User: The target is large ribosomal subunit protein uL29 from a Gammaproteobacteria bacterium.

Target sequence: MSRKNVKERARSLQALRGKTRSELRDELAELRKEQFKLRMASASGQPARPDQHAKAAGKVARVKTVLNEMDRAQAAAGSK

Starting antibody Fv, numbered sequentially along each chain: VH: DVQLQESGPSLVKPSQTLSLTCSVTGDSISKNPWSWIRKFPGNRLEYMGYVDSSGYTNYNPSLKSRISITRDTSKNQYYLDLNSVTTEDTATYYCANLQNFYWGQGTLVTVSA VL: DIVLTQSPATLSVTPGNSVSLSCRASQSIELALHWYQQKSHESPRLLIKYDDDLASGIPSRFRGRGRGTRFRLSINSVETEDFGMYFCQQAYLMPWTFGGGTKLEIK

Structure prediction before any mutation:
């Protein structure tokens, strides 16, 4: 992965950590809609570029990473 | 211009609760996470945790539920409570916003009998 | 927790000479490393974010270089205002952690 892409991943994670759990859940829903649209375009003969699929999957993974951090923090605090 | 200022007692006795206030001007604490960080004698820094705009908290596990970070958005202040302190909690305490890299001036808290 | 090990602990330099400070991580942190300067009785000052992005207002004689587990901060032609403590911080995984610091002092 290029240095530019690795740095963007780090910035993306920091930006996501600035968001609330509700905002992250909303963003995850929007990303899932984007992934569906990319799959539908490919199935209809208008395939998205491979990097668009990878970028969407990467964003989903990062959002899940931050949501999992929040879930672990809540479990440790005993307030779930 | 965003400024963060720590306030509270400089001396706390062992077994008591260390309580500090961070007063923020130039930005709203109802946005972004707001953190506490401490620096021990010998220059070791420890990230303590944050409170976010929804009131969720994320604490360093090393503090073992002794820590509480709360906020009062009407006063634009957030707070640190550290329970059951020992002399090992003697440190300079900083409030910070690590999204924007803002740091307070720091306040030394000594835990001594 | 990700451990950051800074070396050397103390670095003595004559103004005008160049130096390089080391920060090693116990596991890959990709490029999620920040560098701070802290002078006596001051709060930490951000120098470099994300390994090599110079923070606003920081002189270009400061430069970051690294990736993964090995990072260095270079200061070309050290000036008298550069003496003080230098810390690295990882922003890869919570809890965020800091290195033990390098003291830059006049030779």
């Amino acid at each position: 992965m290029s240095r530019k892409n690795v740095k963007e991943r780090a910035r993306s994670l920091q930006a996501l950590r600035g968001k609330t759990r509700s905002e992250l859940r909303d963003e995850l829903a929007e990303l899932r809609k984007e992934q569906f649209k990319l799959r539908m375009a490919s199935a209809s003969g208008q395939p998205a570029r491979p990097d668009q699929h990878a970028k969407a999957a990467g964003k989903v993974a990062r959002v899940k990473t931050v949501l999992n951090e929040m879930d672990r923090a809540q479990a440790a605090a005993g307030s779930k | 211009d965003v400024q963060l200022q720590e306030s509270g007692p400089s001396l706390v006795k062992p077994s008591q609760t260390l309580s500090l206030t961070c007063s923020v001007t130039g930005d709203s604490i109802s946005k972004n996470p707001w953190s506490w960080i401490r620096k021990f004698p010998g220059n070791r820094l420890e990230y303590m945790g944050y409170v976010d705009s929804s009131g969720y908290t994320n604490y360093n596990p090393s503090l073992k539920s002794r820590i509480s970070i709360t906020r009062d958005t009407s006063k634009n202040q957030y707070y640190l409570d550290l329970n059951s302190v020992t002399t090992e909690d003697t440190a300079t305490y900083y409030c910070a916003n690590l999204q924007n890299f803002y740091w307070g001036q720091g306040t030394l808290v000594t835990v001594s009998a | 927790d990700i451990v950051l090990t800074q070396s050397p602990a103390t670095l003595s330099v004559t103004p005008g000479n160049s130096v390089s400070l080391s920060c090693r991580a116990s596991q890959s942190i990709e490029l999620a490393l920040h560098w701070y300067q802290q002078k006596s009785h001051e709060s930490p000052r951000l120098l470099i974010k994300y390994d090599d992005d110079l923070a606003s207002g920081i002189p270009s004689r400061f430069r970051g270089r690294g990736r993964g587990t090995r990072f260095r901060l270079s200061i070309n032609s050290v000036e008298t205002e550069d003496f003080g403590m230098y810390f690295c911080q990882q922003a890869y995984l919570m809890p965020w952690t800091f290195g033990g610091g390098t003291k830059l002092e006049i030779k």

Advisor: Every structure and effect described here comes from a computed prediction rather than a measurement.

User: True or false: the light M94H variant is predicted to bind less tightly than the starting design.

Advisor: True, it is predicted to bind less tightly. Light M94, in CDR-L3, rests against target E69, and with histidine the complex cannot be modelled reliably. A rigid, polar ring may fit here less well than a flexible, nonpolar chain. The starting design remains the baseline.

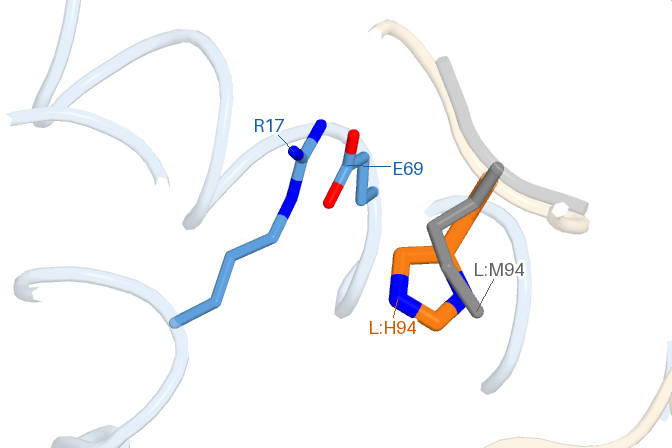
Light M94H near target R17 and E69, with the old side chain gray, the new one orange and target residues blue. In every panel, a dashed line is a polar contact in that particular model; the description keeps to bonds found in a majority of the models.

User: True or false: heavy Q99R would boost predicted affinity.

Advisor: False; predicted affinity drops sharply. Heavy Q99, in CDR-H3, hydrogen bonds to the backbone of target Q14 and lies against Q14 and G18. The arginine variant has no dependable placement. Its longer, positive side chain probably suits neither the space nor a helix that already carries R11 and R17. Glutamine stays.

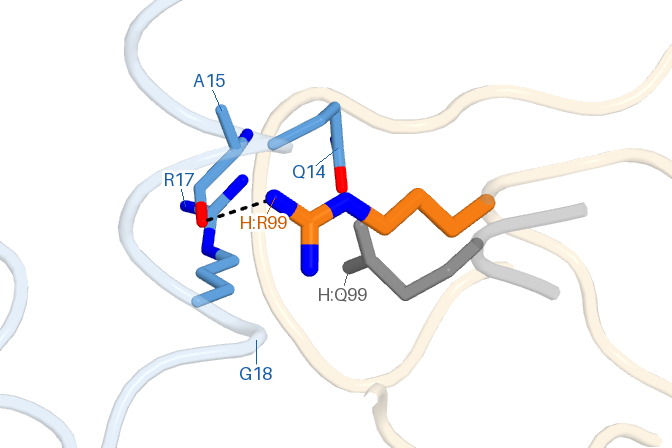
Heavy Q99R with target Q14, A15, R17 and G18.

User: Weaker or stronger: the binder with heavy S53N?

Advisor: Much weaker, by prediction, so the swap is dropped. Heavy S53, in CDR-H2, only grazes target T20, and the asparagine variant yields no trustworthy complex. So faint a contact does not explain so large a loss.

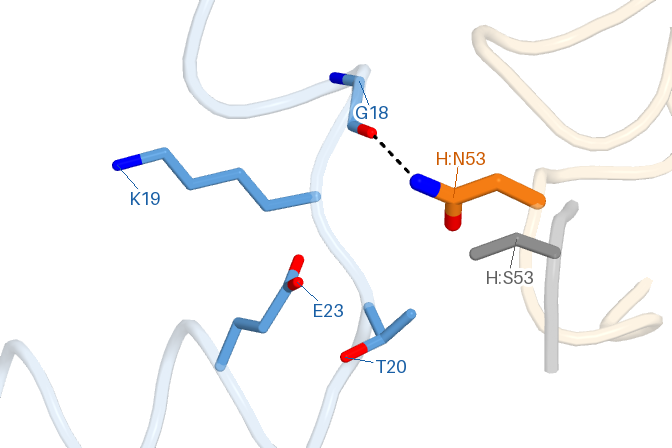
Heavy S53N with target G18, K19, T20 and E23.

User: Would light A91S/L93A hurt the binder's grip?

Advisor: No, the modelled grip improves. Both positions are in CDR-L3. Light S91 keeps the backbone hydrogen bond that alanine makes to target R17 and adds contact with Q14, while position 93 only brushes R17 and E69 with either side chain. Heavy L98 loses its backbone hydrogen bond to target Q14, and heavy Q99 its contact with G18. A small polar serine may suit the neighboring glutamine, but neither swap can be credited alone. This variant becomes the baseline.

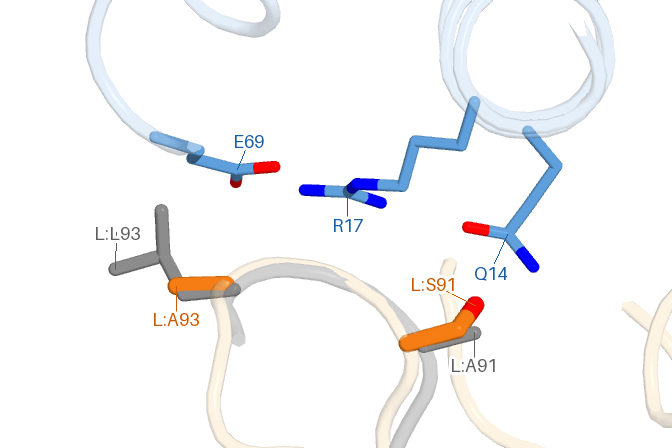
Light A91S/L93A with target Q14, R17 and E69.

User: True or false: with light Y50A/D53G, the binder is no longer expected to bind as well as the baseline.

Advisor: True, it is expected to bind far less well. In the baseline's CDR-L2, light Y50 covers target A10 and R11, and light D53 lies against K7 and forms salt bridges with K7 and R11. The variant has no reliable docking position. It removes both a broad ring and a complementary charge, and either loss could matter. Neither swap is kept.

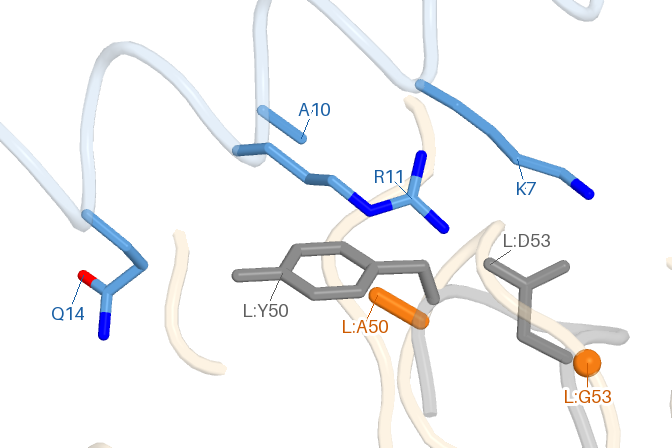
Light Y50A/D53G laid onto the earlier design's pose, with target K7, A10, R11 and Q14.

User: True or false: heavy Y56H with light Y50G is predicted to bind less tightly than the baseline.

Advisor: True, and the predicted loss is large. Heavy Y56, in CDR-H2, sits against target M70 and hydrogen bonds to its backbone, while light Y50 covers A10 and R11. The new arrangement is too uncertain to read. This is another unfavorable variant lacking the light Y50 ring, which suggests the ring matters, although the smaller, more polar histidine could also be responsible. The baseline stands.

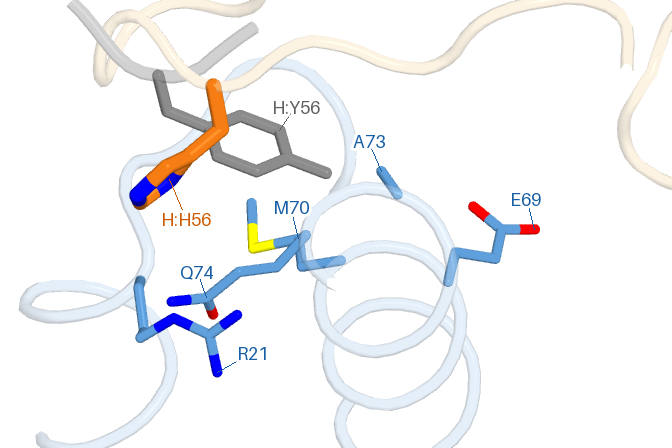
Heavy Y56H with target R21, E69, M70, A73 and Q74.

User: True or false: light E30L/A32F would raise predicted affinity.

Advisor: False; predicted affinity falls steeply, and the pair is discarded. In CDR-L1, light E30 touches target V6 and forms a salt bridge with R9, and light A32 just reaches A10. No convincing complex emerges for the variant. Leucine cannot pair with the arginine's charge, and phenylalanine may crowd the helix, but the two effects cannot be separated.

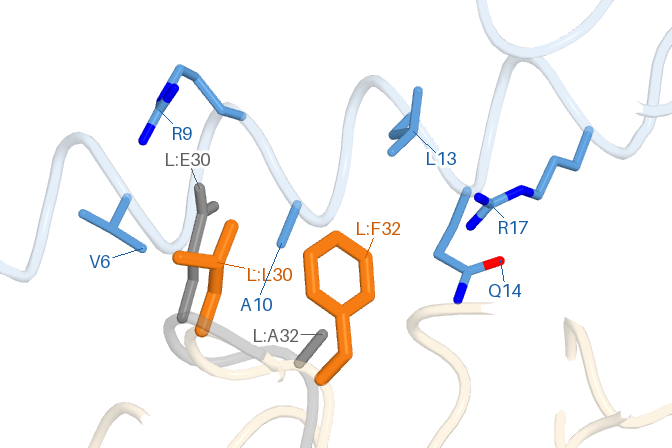
Light E30L/A32F with target V6, R9, A10, L13, Q14 and R17.

User: Weaker or stronger: the binder with light E30Q/D51N?

Advisor: Far weaker in the prediction. Light E30 pairs with target R9, and light D51, in CDR-L2, pairs with R3. The amides preserve approximate shape but remove both negative charges, and the binder's placement becomes uncertain. That points to charge pairing along this basic helix, without saying which pair matters more. Both acids stay.

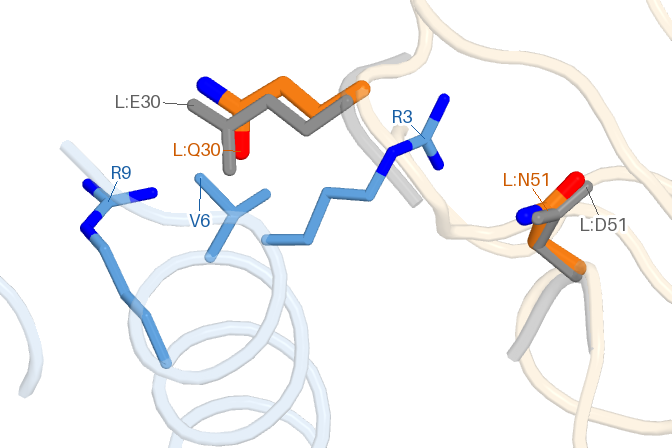
Light E30Q/D51N with target R3, V6 and R9.

User: Would heavy D52Y hurt the grip?

Advisor: Yes, it is predicted to weaken binding, so it is not kept. Heavy D52, in CDR-H2, makes only glancing contact with target K19, T20 and M70. Tyrosine reaches E69, M70 and A73, but heavy P33 loses its contact with target G18. The large ring may gain its contacts by shifting the binder out of a better fit.

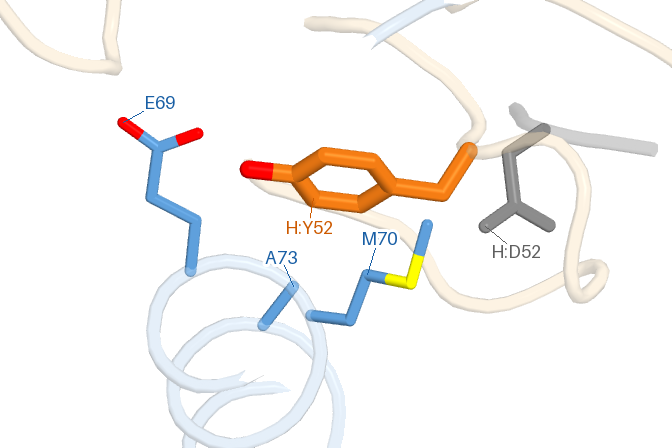
Heavy D52Y with target E69, M70 and A73, the old binder laid onto the new pose.

User: True or false: with light D51N alone, predicted binding falls short of the baseline.

Advisor: True, far short. Asparagine cannot reproduce the salt bridge from light D51 to target R3, and the complex is again unresolved. This swap is enough to cause a large loss, so the charge appears important, and the earlier double variant says little about light E30Q itself. The baseline keeps its aspartate.

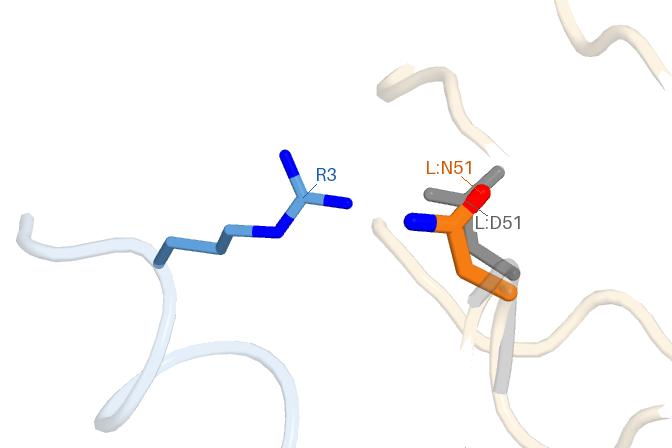
Light D51N with target R3.

User: True or false: the light L31I variant is expected to bind less tightly than the baseline.

Advisor: True, it is expected to bind much less tightly. Light L31, in CDR-L1, nestles among target R3, V6 and K7, and with isoleucine no clear binding position is found. Both side chains are hydrophobic and equal in size, but isoleucine branches closer to the backbone, so shape is the likely issue. Leucine stays.

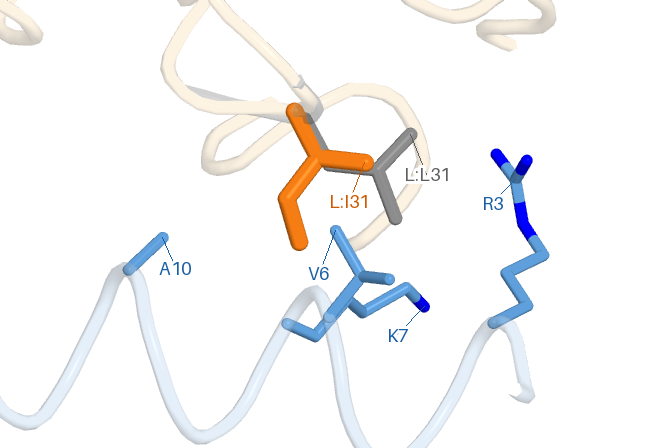
Light L31I laid onto the earlier design's pose, with target R3, V6, K7 and A10.

User: True or false: heavy D52L would boost predicted affinity.

Advisor: True, predicted affinity goes up. Where aspartate only skims target K19, T20 and M70, leucine settles against G18. Heavy Y56 gains contact with target A73, while heavy S54 loses contact with T20. Glycine leaves the helix surface exposed, and a medium-sized nonpolar group may cover it well where tyrosine seems too bulky. The swap joins light A91S/L93A in the baseline.

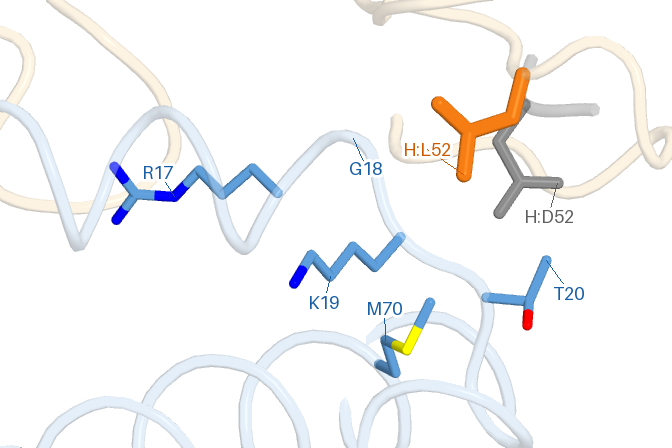
Heavy D52L with target R17, G18, K19, T20 and M70.

User: Weaker or stronger: the binder with light D53F?

Advisor: Predicted to be much weaker. Light D53 bridges to target K7 and R11, and the phenylalanine variant cannot be placed with any certainty. Like the earlier glycine, it offers no negative charge to these two basic residues, which is the likeliest explanation. The swap is dropped.

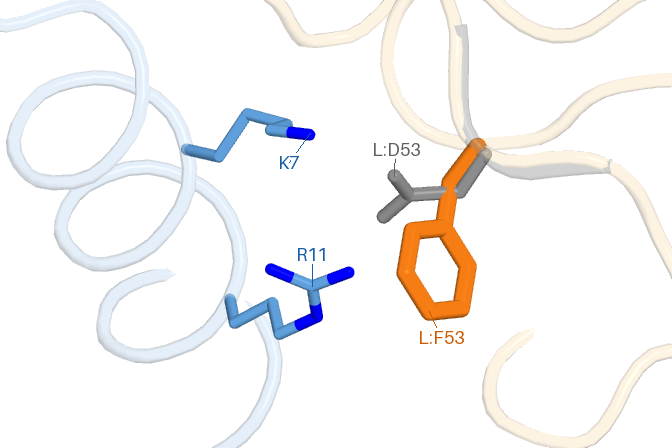
Light D53F laid onto the earlier design's pose, with target K7 and R11.

User: Would light D52I hurt the grip?

Advisor: Yes, the modelled grip weakens greatly. Light D52, in CDR-L2, forms salt bridges with target R3 and K7. Isoleucine can make neither, and the prediction gives no credible complex. All three consecutive aspartates in this loop thus seem to be needed, and they remain.

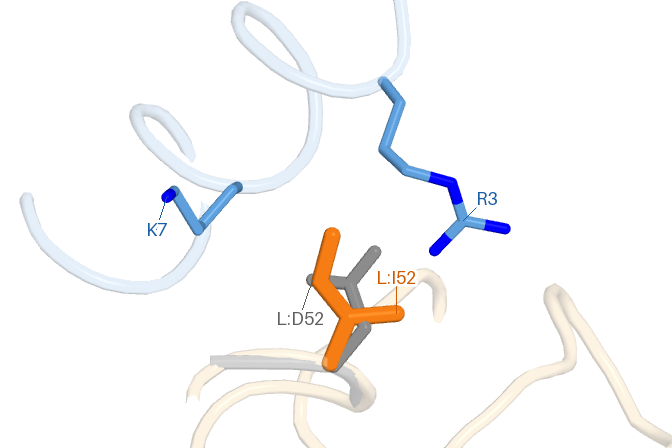
Light D52I with target R3 and K7.

User: True or false: with light M94L, the binder is no longer predicted to bind as well as the baseline.

Advisor: False; it is predicted to bind better. In the current baseline, light M94 only grazes target R17 and E69, whereas leucine sits firmly against E69. A compact aliphatic group may fit along the glutamate's carbon chain better than either methionine or histidine's polar ring. Light M94L enters the baseline.

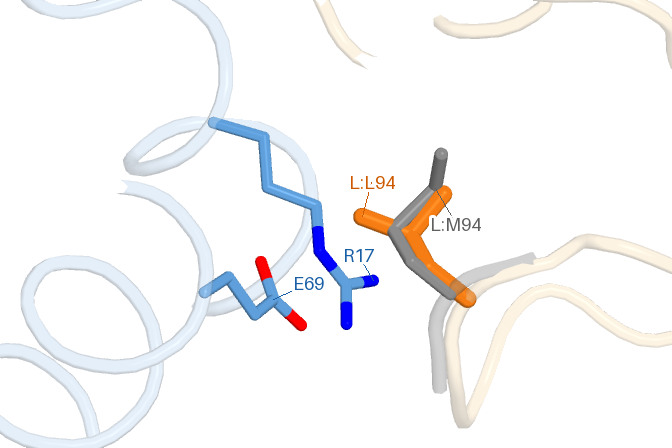
Light M94L with target R17 and E69.

User: True or false: the heavy Y56F variant is predicted to bind less tightly than the baseline.

Advisor: False; predicted binding is roughly equal. Both rings lie against target M70 and A73, so the hydroxyl appears dispensable on this nonpolar patch. With no clear gain, the baseline keeps tyrosine.

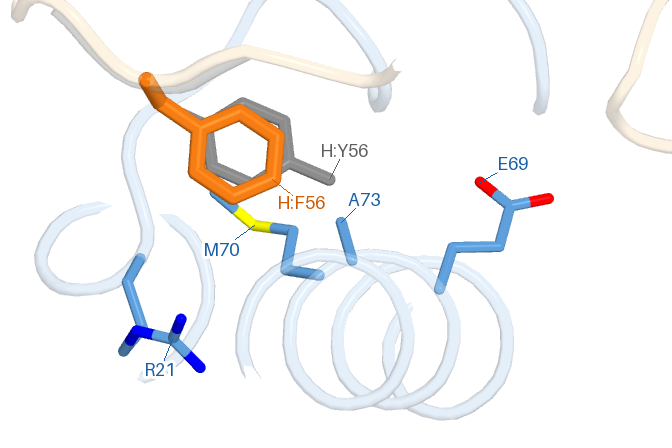
Heavy Y56F with target R21, E69, M70 and A73.

User: True or false: heavy S54D with light W96Y would raise predicted affinity.

Advisor: False; predicted affinity stays about level. In CDR-H2, heavy D54 makes fuller contact with target T20 than serine does. In CDR-L3, light W96 rests on target Q14, whereas tyrosine hydrogen bonds to Q14 and R17 and leans on R17. Light L94 shifts from target E69 to R17, heavy P33 loses contact with R17, and heavy Q99 no longer lies snugly against Q14. Gains and losses may cancel, and neither swap is carried forward.

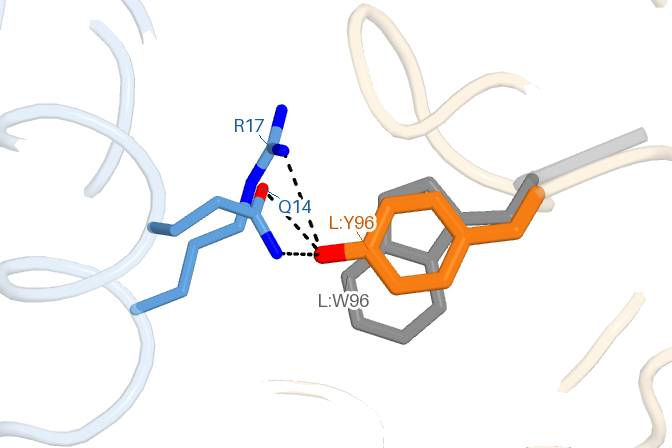
Light W96Y with target Q14 and R17.

User: Weaker or stronger: the binder with heavy N32G?

Advisor: Neither, according to the prediction. Heavy N32, in CDR-H1, scarcely reaches target G18, while glycine makes a backbone-to-backbone hydrogen bond with it, and heavy S54 gains contact with T20. However, heavy P33 and Q99 lose their close fit against target R17 and Q14, respectively, and light K49 comes near the like-charged target R11. These changes plausibly offset one another, and the baseline stands.

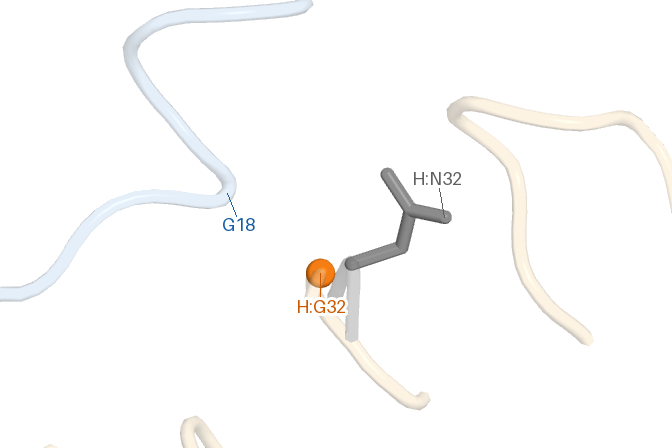
Heavy N32G with target G18.

User: Which design comes out best, and what does this target want from a binder?

Advisor: The best carries heavy D52L and light A91S/L93A/M94L. It is predicted to bind far better than the starting design, with a confidently modelled interface.

Its sequence: VH: DVQLQESGPSLVKPSQTLSLTCSVTGDSISKNPWSWIRKFPGNRLEYMGYVLSSGYTNYNPSLKSRISITRDTSKNQYYLDLNSVTTEDTATYYCANLQNFYWGQGTLVTVSA VL: DIVLTQSPATLSVTPGNSVSLSCRASQSIELALHWYQQKSHESPRLLIKYDDDLASGIPSRFRGRGRGTRFRLSINSVETEDFGMYFCQQSYALPWTFGGGTKLEIK

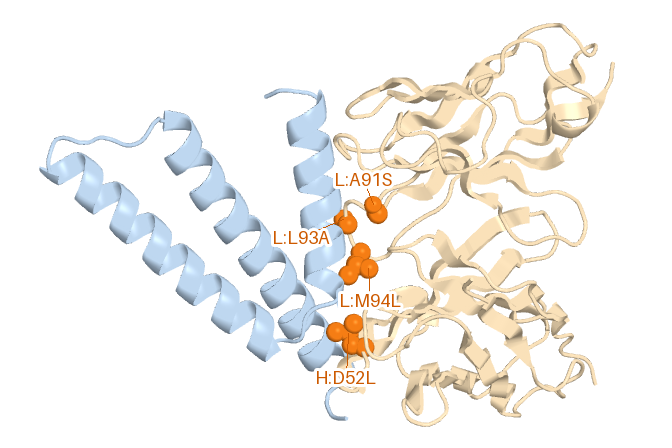
The whole final complex, with the target pale blue, the binder pale orange and side chains that differ from the start as orange spheres.

The predictions favor acidic side chains facing the target's basic N-terminal helix, above all light D51, D52 and D53 against R3, K7 and R11. Beside them, light L31 needs leucine's shape to fit among target R3, V6 and K7. The light E30 salt bridge to target R9 and the light Y50 ring over A10 and R11 also look worth keeping, though neither is changed alone.

Around target Q14 and R17, they favor neutral, polar heavy Q99, and small residues at light 91 and 93, judged as a pair. Leucine is preferred at heavy 52 against target G18 and at light 94 against E69, while either tyrosine or phenylalanine serves at heavy 56 over M70 and A73.

They disfavor neutralizing the light-chain aspartates, as well as isoleucine at light 31, histidine at light 94, tyrosine at heavy 52, asparagine at heavy 53 and arginine at heavy 99. A new contact or hydrogen bond need not improve predicted binding when neighboring contacts are lost along with it.